The target was 4a-hydroxytetrahydrobiopterin dehydratase from Leptospira.

Target sequence: MGNSPVPHSVEQIRKELPPTWKITTVDAVSKIVRVYKLSQYLDGIKVITVLANLANDMDHHPEILLSYSSVRVEVYTHSLKGLSSFDLQFALSAENLLSDL

Starting minibinder sequence: QTLRDRLAPGIFVVVSADRARLEDERGRRLSIPGDHSAAYGSLVLTFKRLLRAEASGDPAKIRKARRSFDRALAFLRRVVRRAAAEGEIEPEQ

In silico complex, binder last:
């Protein structure tokens, strides 16, 4: 395992967050969200498989919702009730792994 | 296995399956102020996947893993070049 999560403010996250990811805040809990549009429903399984393996590699697990035409990924650091370096690393790694889709 | 690559004039990254760090031309460690662990972590993660793909011998897996690694490297390069332009690269303590 690598480092402990370093708490990140929304401002710190914005500096390096890929533009395809959005920050959402509900009841003072900030999370980052990515929506992958699908042309084929079963392509969602391919996306989820990559994200699930990434989550296990990082020991940091998002919520993932498969819908007919999209996969929605939501990640935050539950112990901090907010965002950390692990959330940013997840987003960067997901973009690096999934840009070909 | 390690890879050493130039990110900016006089600034190199050295990456292995365990870590990544910045060095000058003589191999002395450099750092950027602030927390950039996400960029380094993504580079290490994609490098590990590249090494695994290379060990498999599957050309399609290698190409895909190479692209992912190159994207992580390009991101770190941008971070480093911005810090260098602002005079922020320092010897590591």
């Amino acid at each position: 395992m690598g480092n402990s999560p370093v708490p990140h403010s929304v401002e710190q996250i914005r500096k390096e967050l890929p533009p395809t990811w959005k920050i959402t805040t509900v009841d003072a809990v900030s999370k980052i969200v990515r929506v992958y549009k699908l042309s084929q429903y079963l392509d969602g399984i391919k996306v989820i498989t990559v994200l699930a393996n990434l989550a296990n590699d990082m020991d940091h697990h998002p919520e993932i919702l498969l819908s007919y035409s999209s996969v929605r990924v939501e990640v935050y650091t539950h112990s901090l009730k907010g965002l950390s370096s692990f959330d940013l690393q997840f987003a960067l790694s997901a973009e690096n792994l999934l840009s070909d889709l | 296995q390690t890879l050493r690559d130039r990110l900016a004039p006089g600034i190199f990254v050295v990456v292995s399956a365990d870590r990544a760090r910045l060095e000058d031309e003589r191999g002395r460690r450099l750092s950027i102020p602030g927390d950039h662990s996400a960029a380094y972590g993504s580079l290490v993660l994609t490098f590990k996947r590249l090494l695994r793909a290379e060990a498999s011998g599957d050309p399609a897996k290698i190409r895909k893993a190479r692209r992912s690694f190159d994207r992580a490297l390009a991101f770190l390069r941008r971070v480093v070049r911005r810090a260098a332009a602002e005079g922020e690269i320092e010897p590591e303590q």

All structures and binding effects described here were computed rather than measured.

## Mutant 1: G41N

With G41N, predicted binding suffered greatly, and the starting design remained the parent. Binder G41, in the first interface helix, had only grazed target Q89. Asparagine packed against that residue, but binder L45 lost its contact with target L54, suggesting that the added side chain disturbed the seating of the helix.

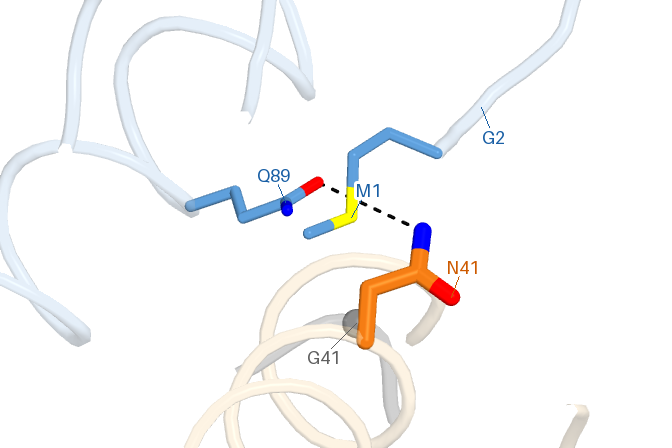
G41N near target M1, G2 and Q89, with the old residue in gray, the new one in orange and target residues in blue. The close-ups each come from a single predicted structure, whose polar contacts are dashed; the text counts only contacts that most of the models share.

## Mutant 2: D35W+R71S

Swapping in D35W+R71S left a far weaker predicted binder, and the parent was kept. Binder loop residue D35 had rested against target V6 and H8. R71, in the second interface helix, had contacted target N96 and S99 and formed a salt bridge with D100. The mutant could not be placed reliably, and either the bulky tryptophan or the loss of arginine's reach and charge could have been responsible.

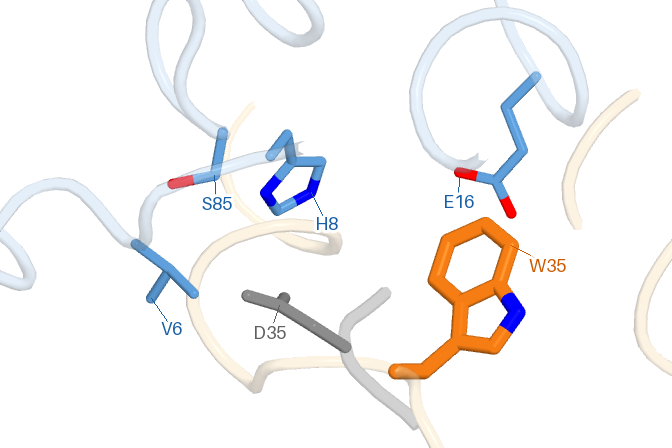
D35W superimposed on the parent's pose, with target V6, H8, E16 and S85.

## Mutant 3: R49Y

In terms of predicted binding, R49Y was an improvement, and it became the parent. In the binder's first helix, R49 had formed a salt bridge with target D57 and packed against L97. Tyrosine hydrogen-bonded to D57 and packed against both residues. A ring tipped with a hydroxyl probably suited this partly acidic, partly hydrophobic patch better than a flexible cation did.

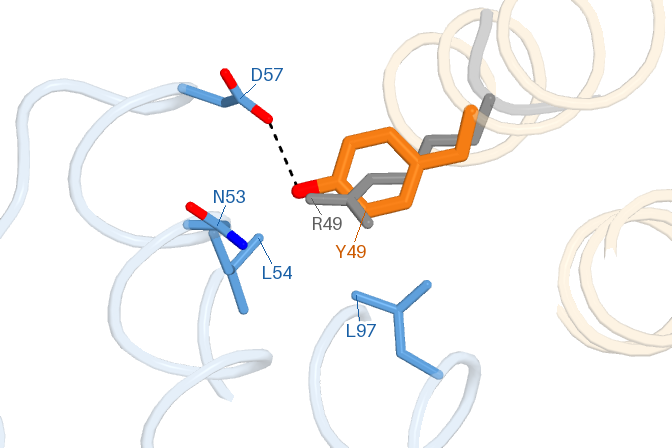
R49Y with target N53, L54, D57 and L97.

## Mutant 4: R71Q+A72L

Set against the parent, R71Q+A72L was predicted to bind far more weakly and was dropped. No dependable binding mode emerged. Glutamine lacked the charge that had paired binder R71 with target D100, while leucine may have been too large for binder position 72, where alanine had just brushed target N96. The two effects could not be separated.

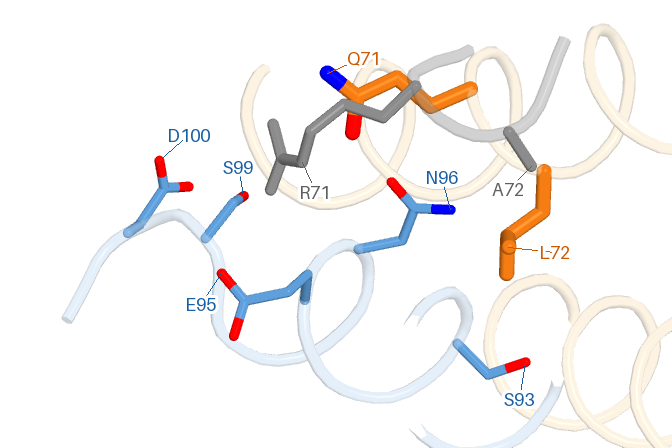
R71Q+A72L with target S93, E95, N96, S99 and D100.

## Mutant 5: H36R+V79Y

Computed binding suffered with H36R+V79Y, so the parent stayed. In the binder loop, arginine converted the hydrogen bond between H36 and target E16 into a salt bridge. In the second helix, Y79 made only marginal contact with E16, as valine had. These contacts did not explain the decline.

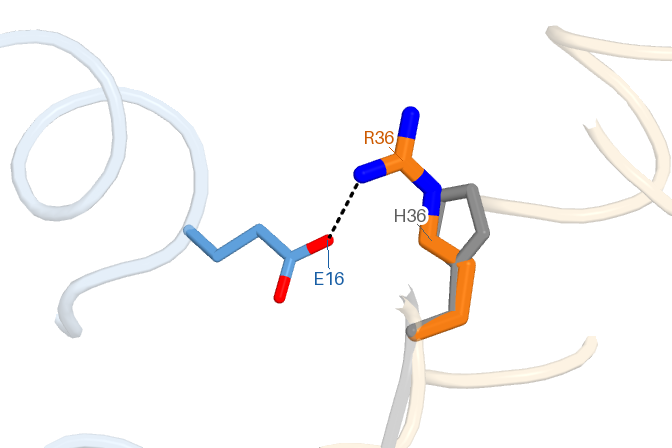
H36R beside target E16.

## Mutant 6: G41N+S42H

Introducing G41N+S42H gave a stronger predicted binder, and both substitutions were carried forward with R49Y. Binder N41 packed against target Q89, replacing a hydrogen bond from the glycine backbone. H42 retained serine's hydrogen bonds to target S93 and N96 and added packing against both and against L92. Elsewhere, binder S37 and R71 gained hydrogen bonds to target S85 and N96, respectively, while binder S68 lost its packing against target L97.

Histidine plausibly filled more space while satisfying the same polar partners. G41N alone had fared poorly, which pointed to H42 or to cooperation within the pair, although that earlier mutant also lacked Y49.

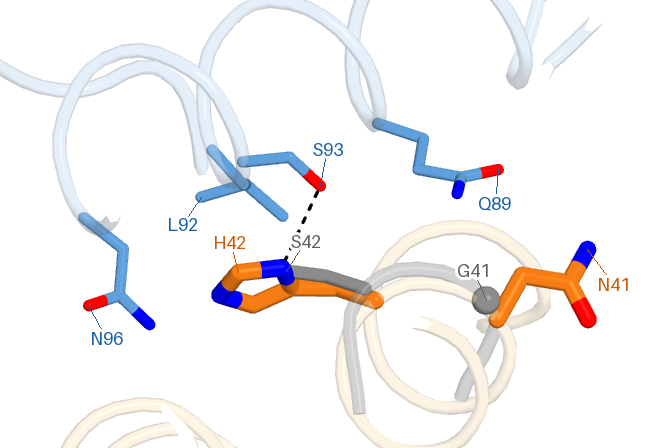
G41N+S42H with target Q89, L92, S93 and N96.

## Mutant 7: S37N+R52E

For modelled binding, S37N+R52E was a large step backward and was not retained. In the parent's first helix, S37 had hydrogen-bonded to target S85, and R52 had formed a salt bridge with target D57. The mutant's placement was uncertain. Repulsion between the new glutamate and D57 was a reasonable explanation, though the longer side chain at position 37 may also have mattered.

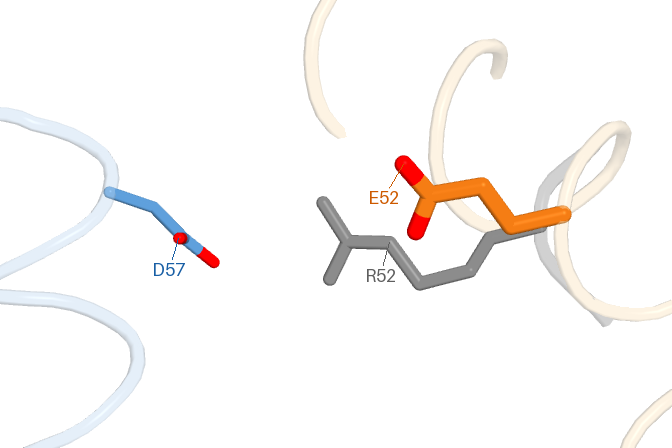
R52E superimposed on the parent's pose, beside target D57.

## Mutant 8: A39Y+S68H

Compared with the parent, A39Y+S68H was predicted to bind more tightly, and it took over as parent. Binder A39 had scarcely reached target L92, whereas tyrosine packed against L92 and E16 and hydrogen-bonded to the latter. In the second helix, H68 kept its backbone hydrogen bond to target N96 and added packing against N96 and L97.

Binder F75 also gained contact with target N96, and binder R82 a salt bridge with target E16. Binder S37, H42 and R52 lost their respective contacts with target S85, L92 and D57. The new rings appeared to cover underused surface, but their separate contributions were unresolved.

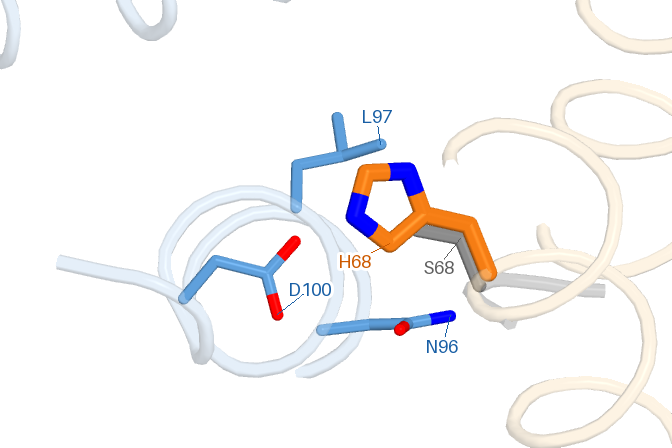
S68H with target N96, L97 and D100.

## Mutant 9: N41F

With N41F, expected binding fell sharply, and the parent was unchanged. Phenylalanine preserved the packing against target Q89 and also reached M58, while binder D35 and S37 gained hydrogen bonds to target H8 and Q89. However, binder D35 and Y49 lost packing against target V6 and D57, and binder R82 lost its salt bridge to target E16. Accommodating the ring may have shifted the wider interface.

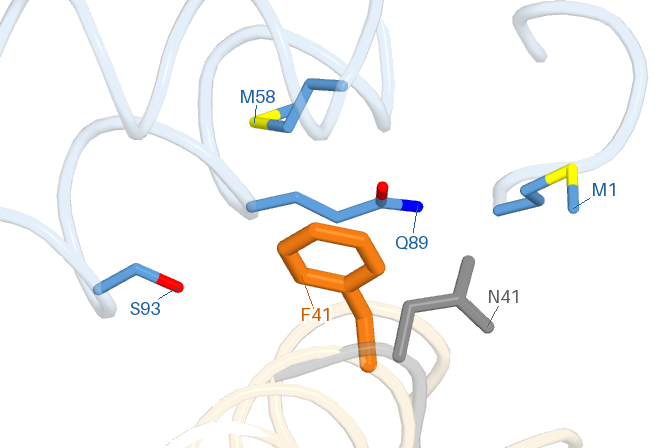
N41F with target M1, M58, Q89 and S93.

## Mutant 10: H42D+R71M

Swapping in H42D+R71M produced a much weaker predicted binder, which was set aside. The complex was too uncertain for contacts to be assigned. Aspartate put a short, charged group where binder H42 had packed against and hydrogen-bonded to target S93 and N96. Methionine could not reproduce binder R71's hydrogen bond to target S99 or its salt bridge with D100. Either change might have sufficed.

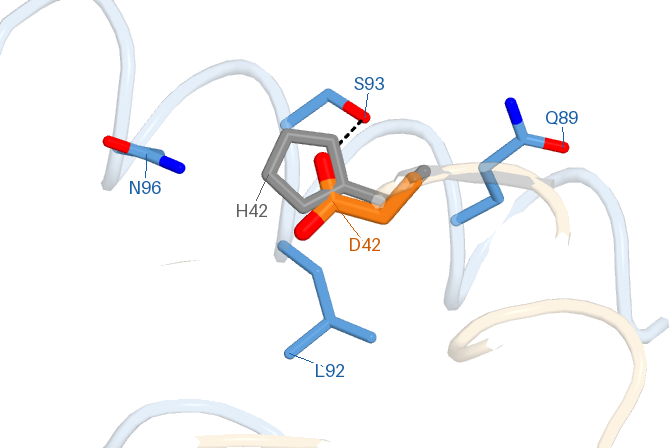
H42D with target Q89, L92, S93 and N96.

## Mutant 11: H42F

In computed binding, H42F was a major setback relative to the parent and was discarded. No reliable arrangement on the target was found. Phenylalanine kept an aromatic ring but was larger and lacked the nitrogens available to binder H42 for hydrogen bonding with target S93 and N96. This single substitution suggested that packing alone was not enough at that polar site.

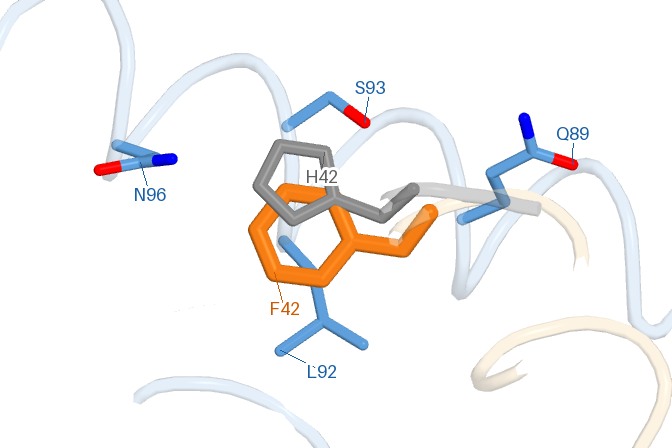
H42F with target Q89, L92, S93 and N96.

## Mutant 12: H42Q+R71L

Relative to the parent, H42Q+R71L was modelled as binding far more weakly and was not adopted. Its position on the target remained unresolved. Glutamine could in principle have hydrogen-bonded to target S93 and N96, though without histidine's rigid ring. Leucine removed the polar group that had engaged target S99 and D100, so glutamine could not be judged on its own.

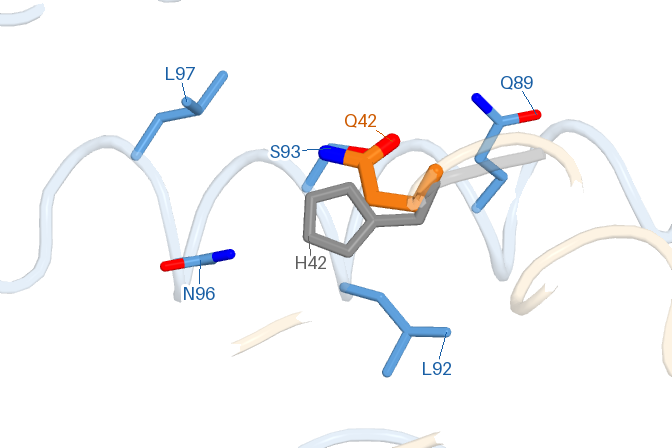
H42Q superimposed on the parent's pose, with target Q89, L92, S93, N96 and L97.

## Mutant 13: L45Y+H68V

Predicted binding declined with L45Y+H68V, and the parent was kept. Binder L45 had touched the target only lightly, whereas tyrosine packed against target L54 and D57 and hydrogen-bonded to D57. Binder Y49 meanwhile lost its hold on D57, suggesting that the tyrosines competed for one partner. Binder V68 kept the contacts with target N96 but no longer reached L97, another possible cost.

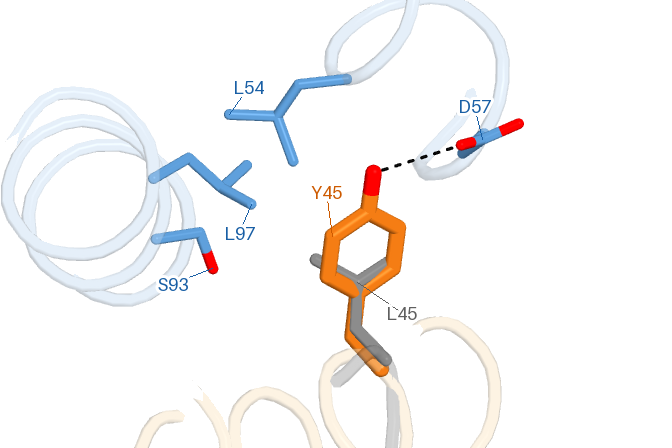
L45Y with target L54, D57, S93 and L97.

## Mutant 14: A72Q

Introducing A72Q left the binder with much lower predicted affinity, and the substitution was rejected. Binder A72 had made only glancing contact with target N96, and the mutant yielded no trustworthy complex. The alanine probably occupied a tight space where a longer side chain would hold the second helix away from the target.

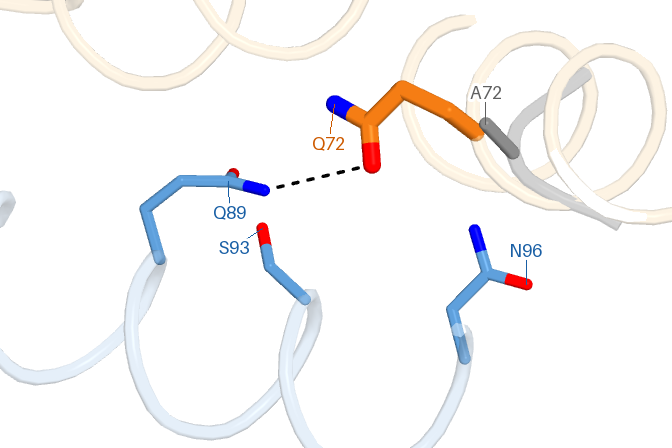
A72Q with target Q89, S93 and N96.

## Mutant 15: Y39A+H68A

In terms of expected binding, Y39A+H68A was a step backward, so the parent stayed. Binder A39 lost tyrosine's contacts with target E16 and only skimmed L92. Binder A68 kept the backbone hydrogen bond to target N96 but lost the packing against N96 and L97. Binder H36, S37 and H42 regained contacts, while R71, F75 and R82 lost some. The result supported the value of the two rings together without distinguishing between them.

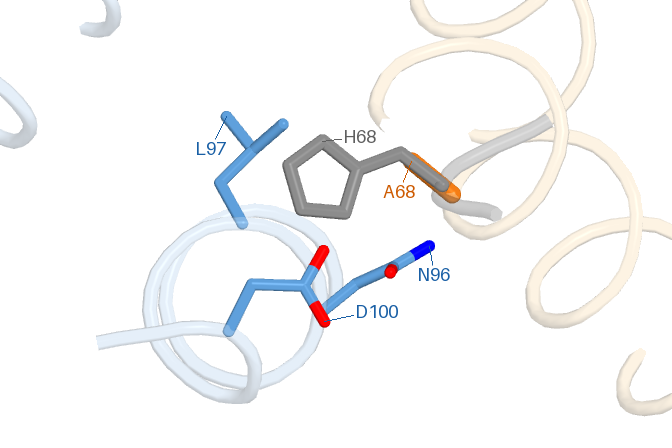
H68A with target N96, L97 and D100.

## Mutant 16: A38T+A72L

Against the parent, A38T+A72L was computed to bind far more weakly and was dropped. It had no well-defined placement. Binder A38 had nestled against target L88 and Q89, and binder A72 had lain near target N96. Both substitutions added branched bulk. Crowding at position 72 would fit the earlier mutants there, leaving the effect of threonine unknown.

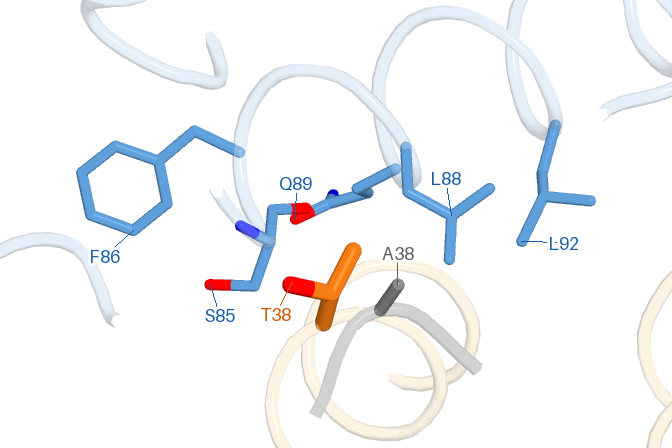
A38T superimposed on the parent's pose, with target S85, F86, L88, Q89 and L92.

## Mutant 17: N41L+R67H

With N41L+R67H, modelled binding deteriorated greatly, and neither substitution was kept. The new contacts could not be established. Leucine removed the amide of binder N41, which had lain against target Q89. In the second helix, a shorter and mostly neutral histidine was unlikely to maintain the salt bridge from binder R67 to target D100.

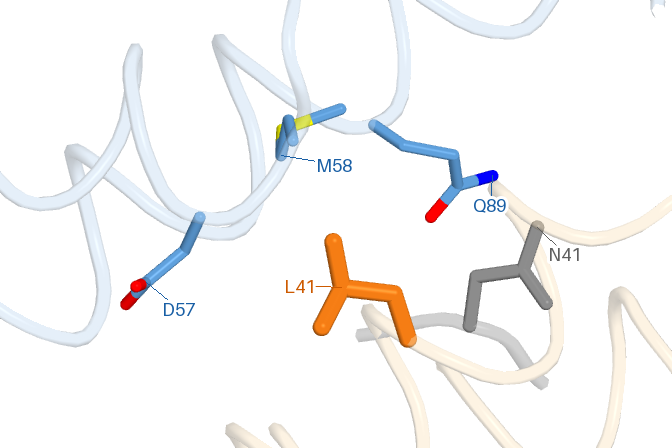
N41L with target D57, M58 and Q89.

## Mutant 18: N41L

Swapping in N41L alone gave a far weaker predicted binder, and the parent was retained. Leucine still packed against target Q89 and also reached F86, while binder R52 regained its salt bridge with target D57. These gains did not account for the outcome. Together with N41F, the result suggested that position 41 tolerated hydrophobic bulk poorly, and it meant that the preceding loss could not be assigned to R67H.

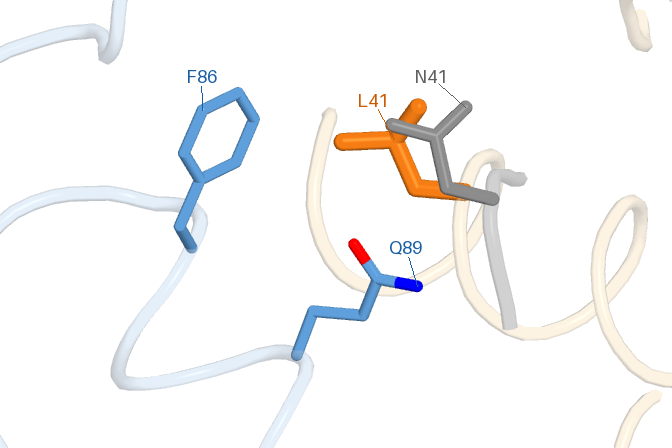
N41L with target F86 and Q89.

## Overall best design and target preferences

The best design was mutant 8, which carried A39Y+G41N+S42H+R49Y+S68H. It was predicted to bind far better than the starting design, and its interface was modelled with confidence.

Final sequence: QTLRDRLAPGIFVVVSADRARLEDERGRRLSIPGDHSAYYNHLVLTFKYLLRAEASGDPAKIRKARRHFDRALAFLRRVVRRAAAEGEIEPEQ

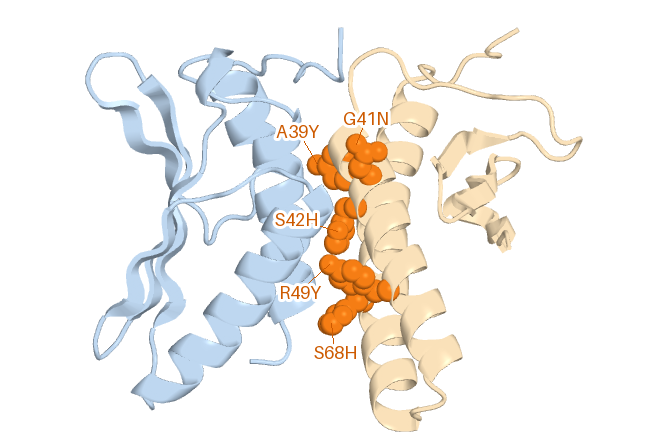
The whole final complex, with the target in pale blue, the binder in pale orange and side chains differing from the start as orange spheres.

Along the binder's first helix, the predictions favored rings able both to pack and to hydrogen-bond: Y39 at target E16 and L92, H42 at target S93 and N96, and Y49 at target D57 and L97. Of these, only Y49 was introduced on its own. Small A38 lay against target L88 and Q89, and polar N41 against Q89, although asparagine was accepted only when introduced with H42. Binder loop residue D35 covered target V6 and H8.

Along the second helix, the favored design placed the rings of H68 and F75 against target N96 and the nearby leucines. Positive side chains met the target's acids, with binder R67 and R71 at D100 and binder R82 at E16. Every mutant that replaced R71 fared far worse, though each carried a second substitution.

The predictions disfavored enlarging binder A72, placing leucine or phenylalanine at position 41, and exchanging H42 for a nonpolar ring. Paired substitutions argued more tentatively against an acid at position 52 or a second tyrosine competing for target D57. Added contacts alone did not ensure better predicted binding, and the favored side chains generally combined a close fit with a polar group suited to the neighboring target residue.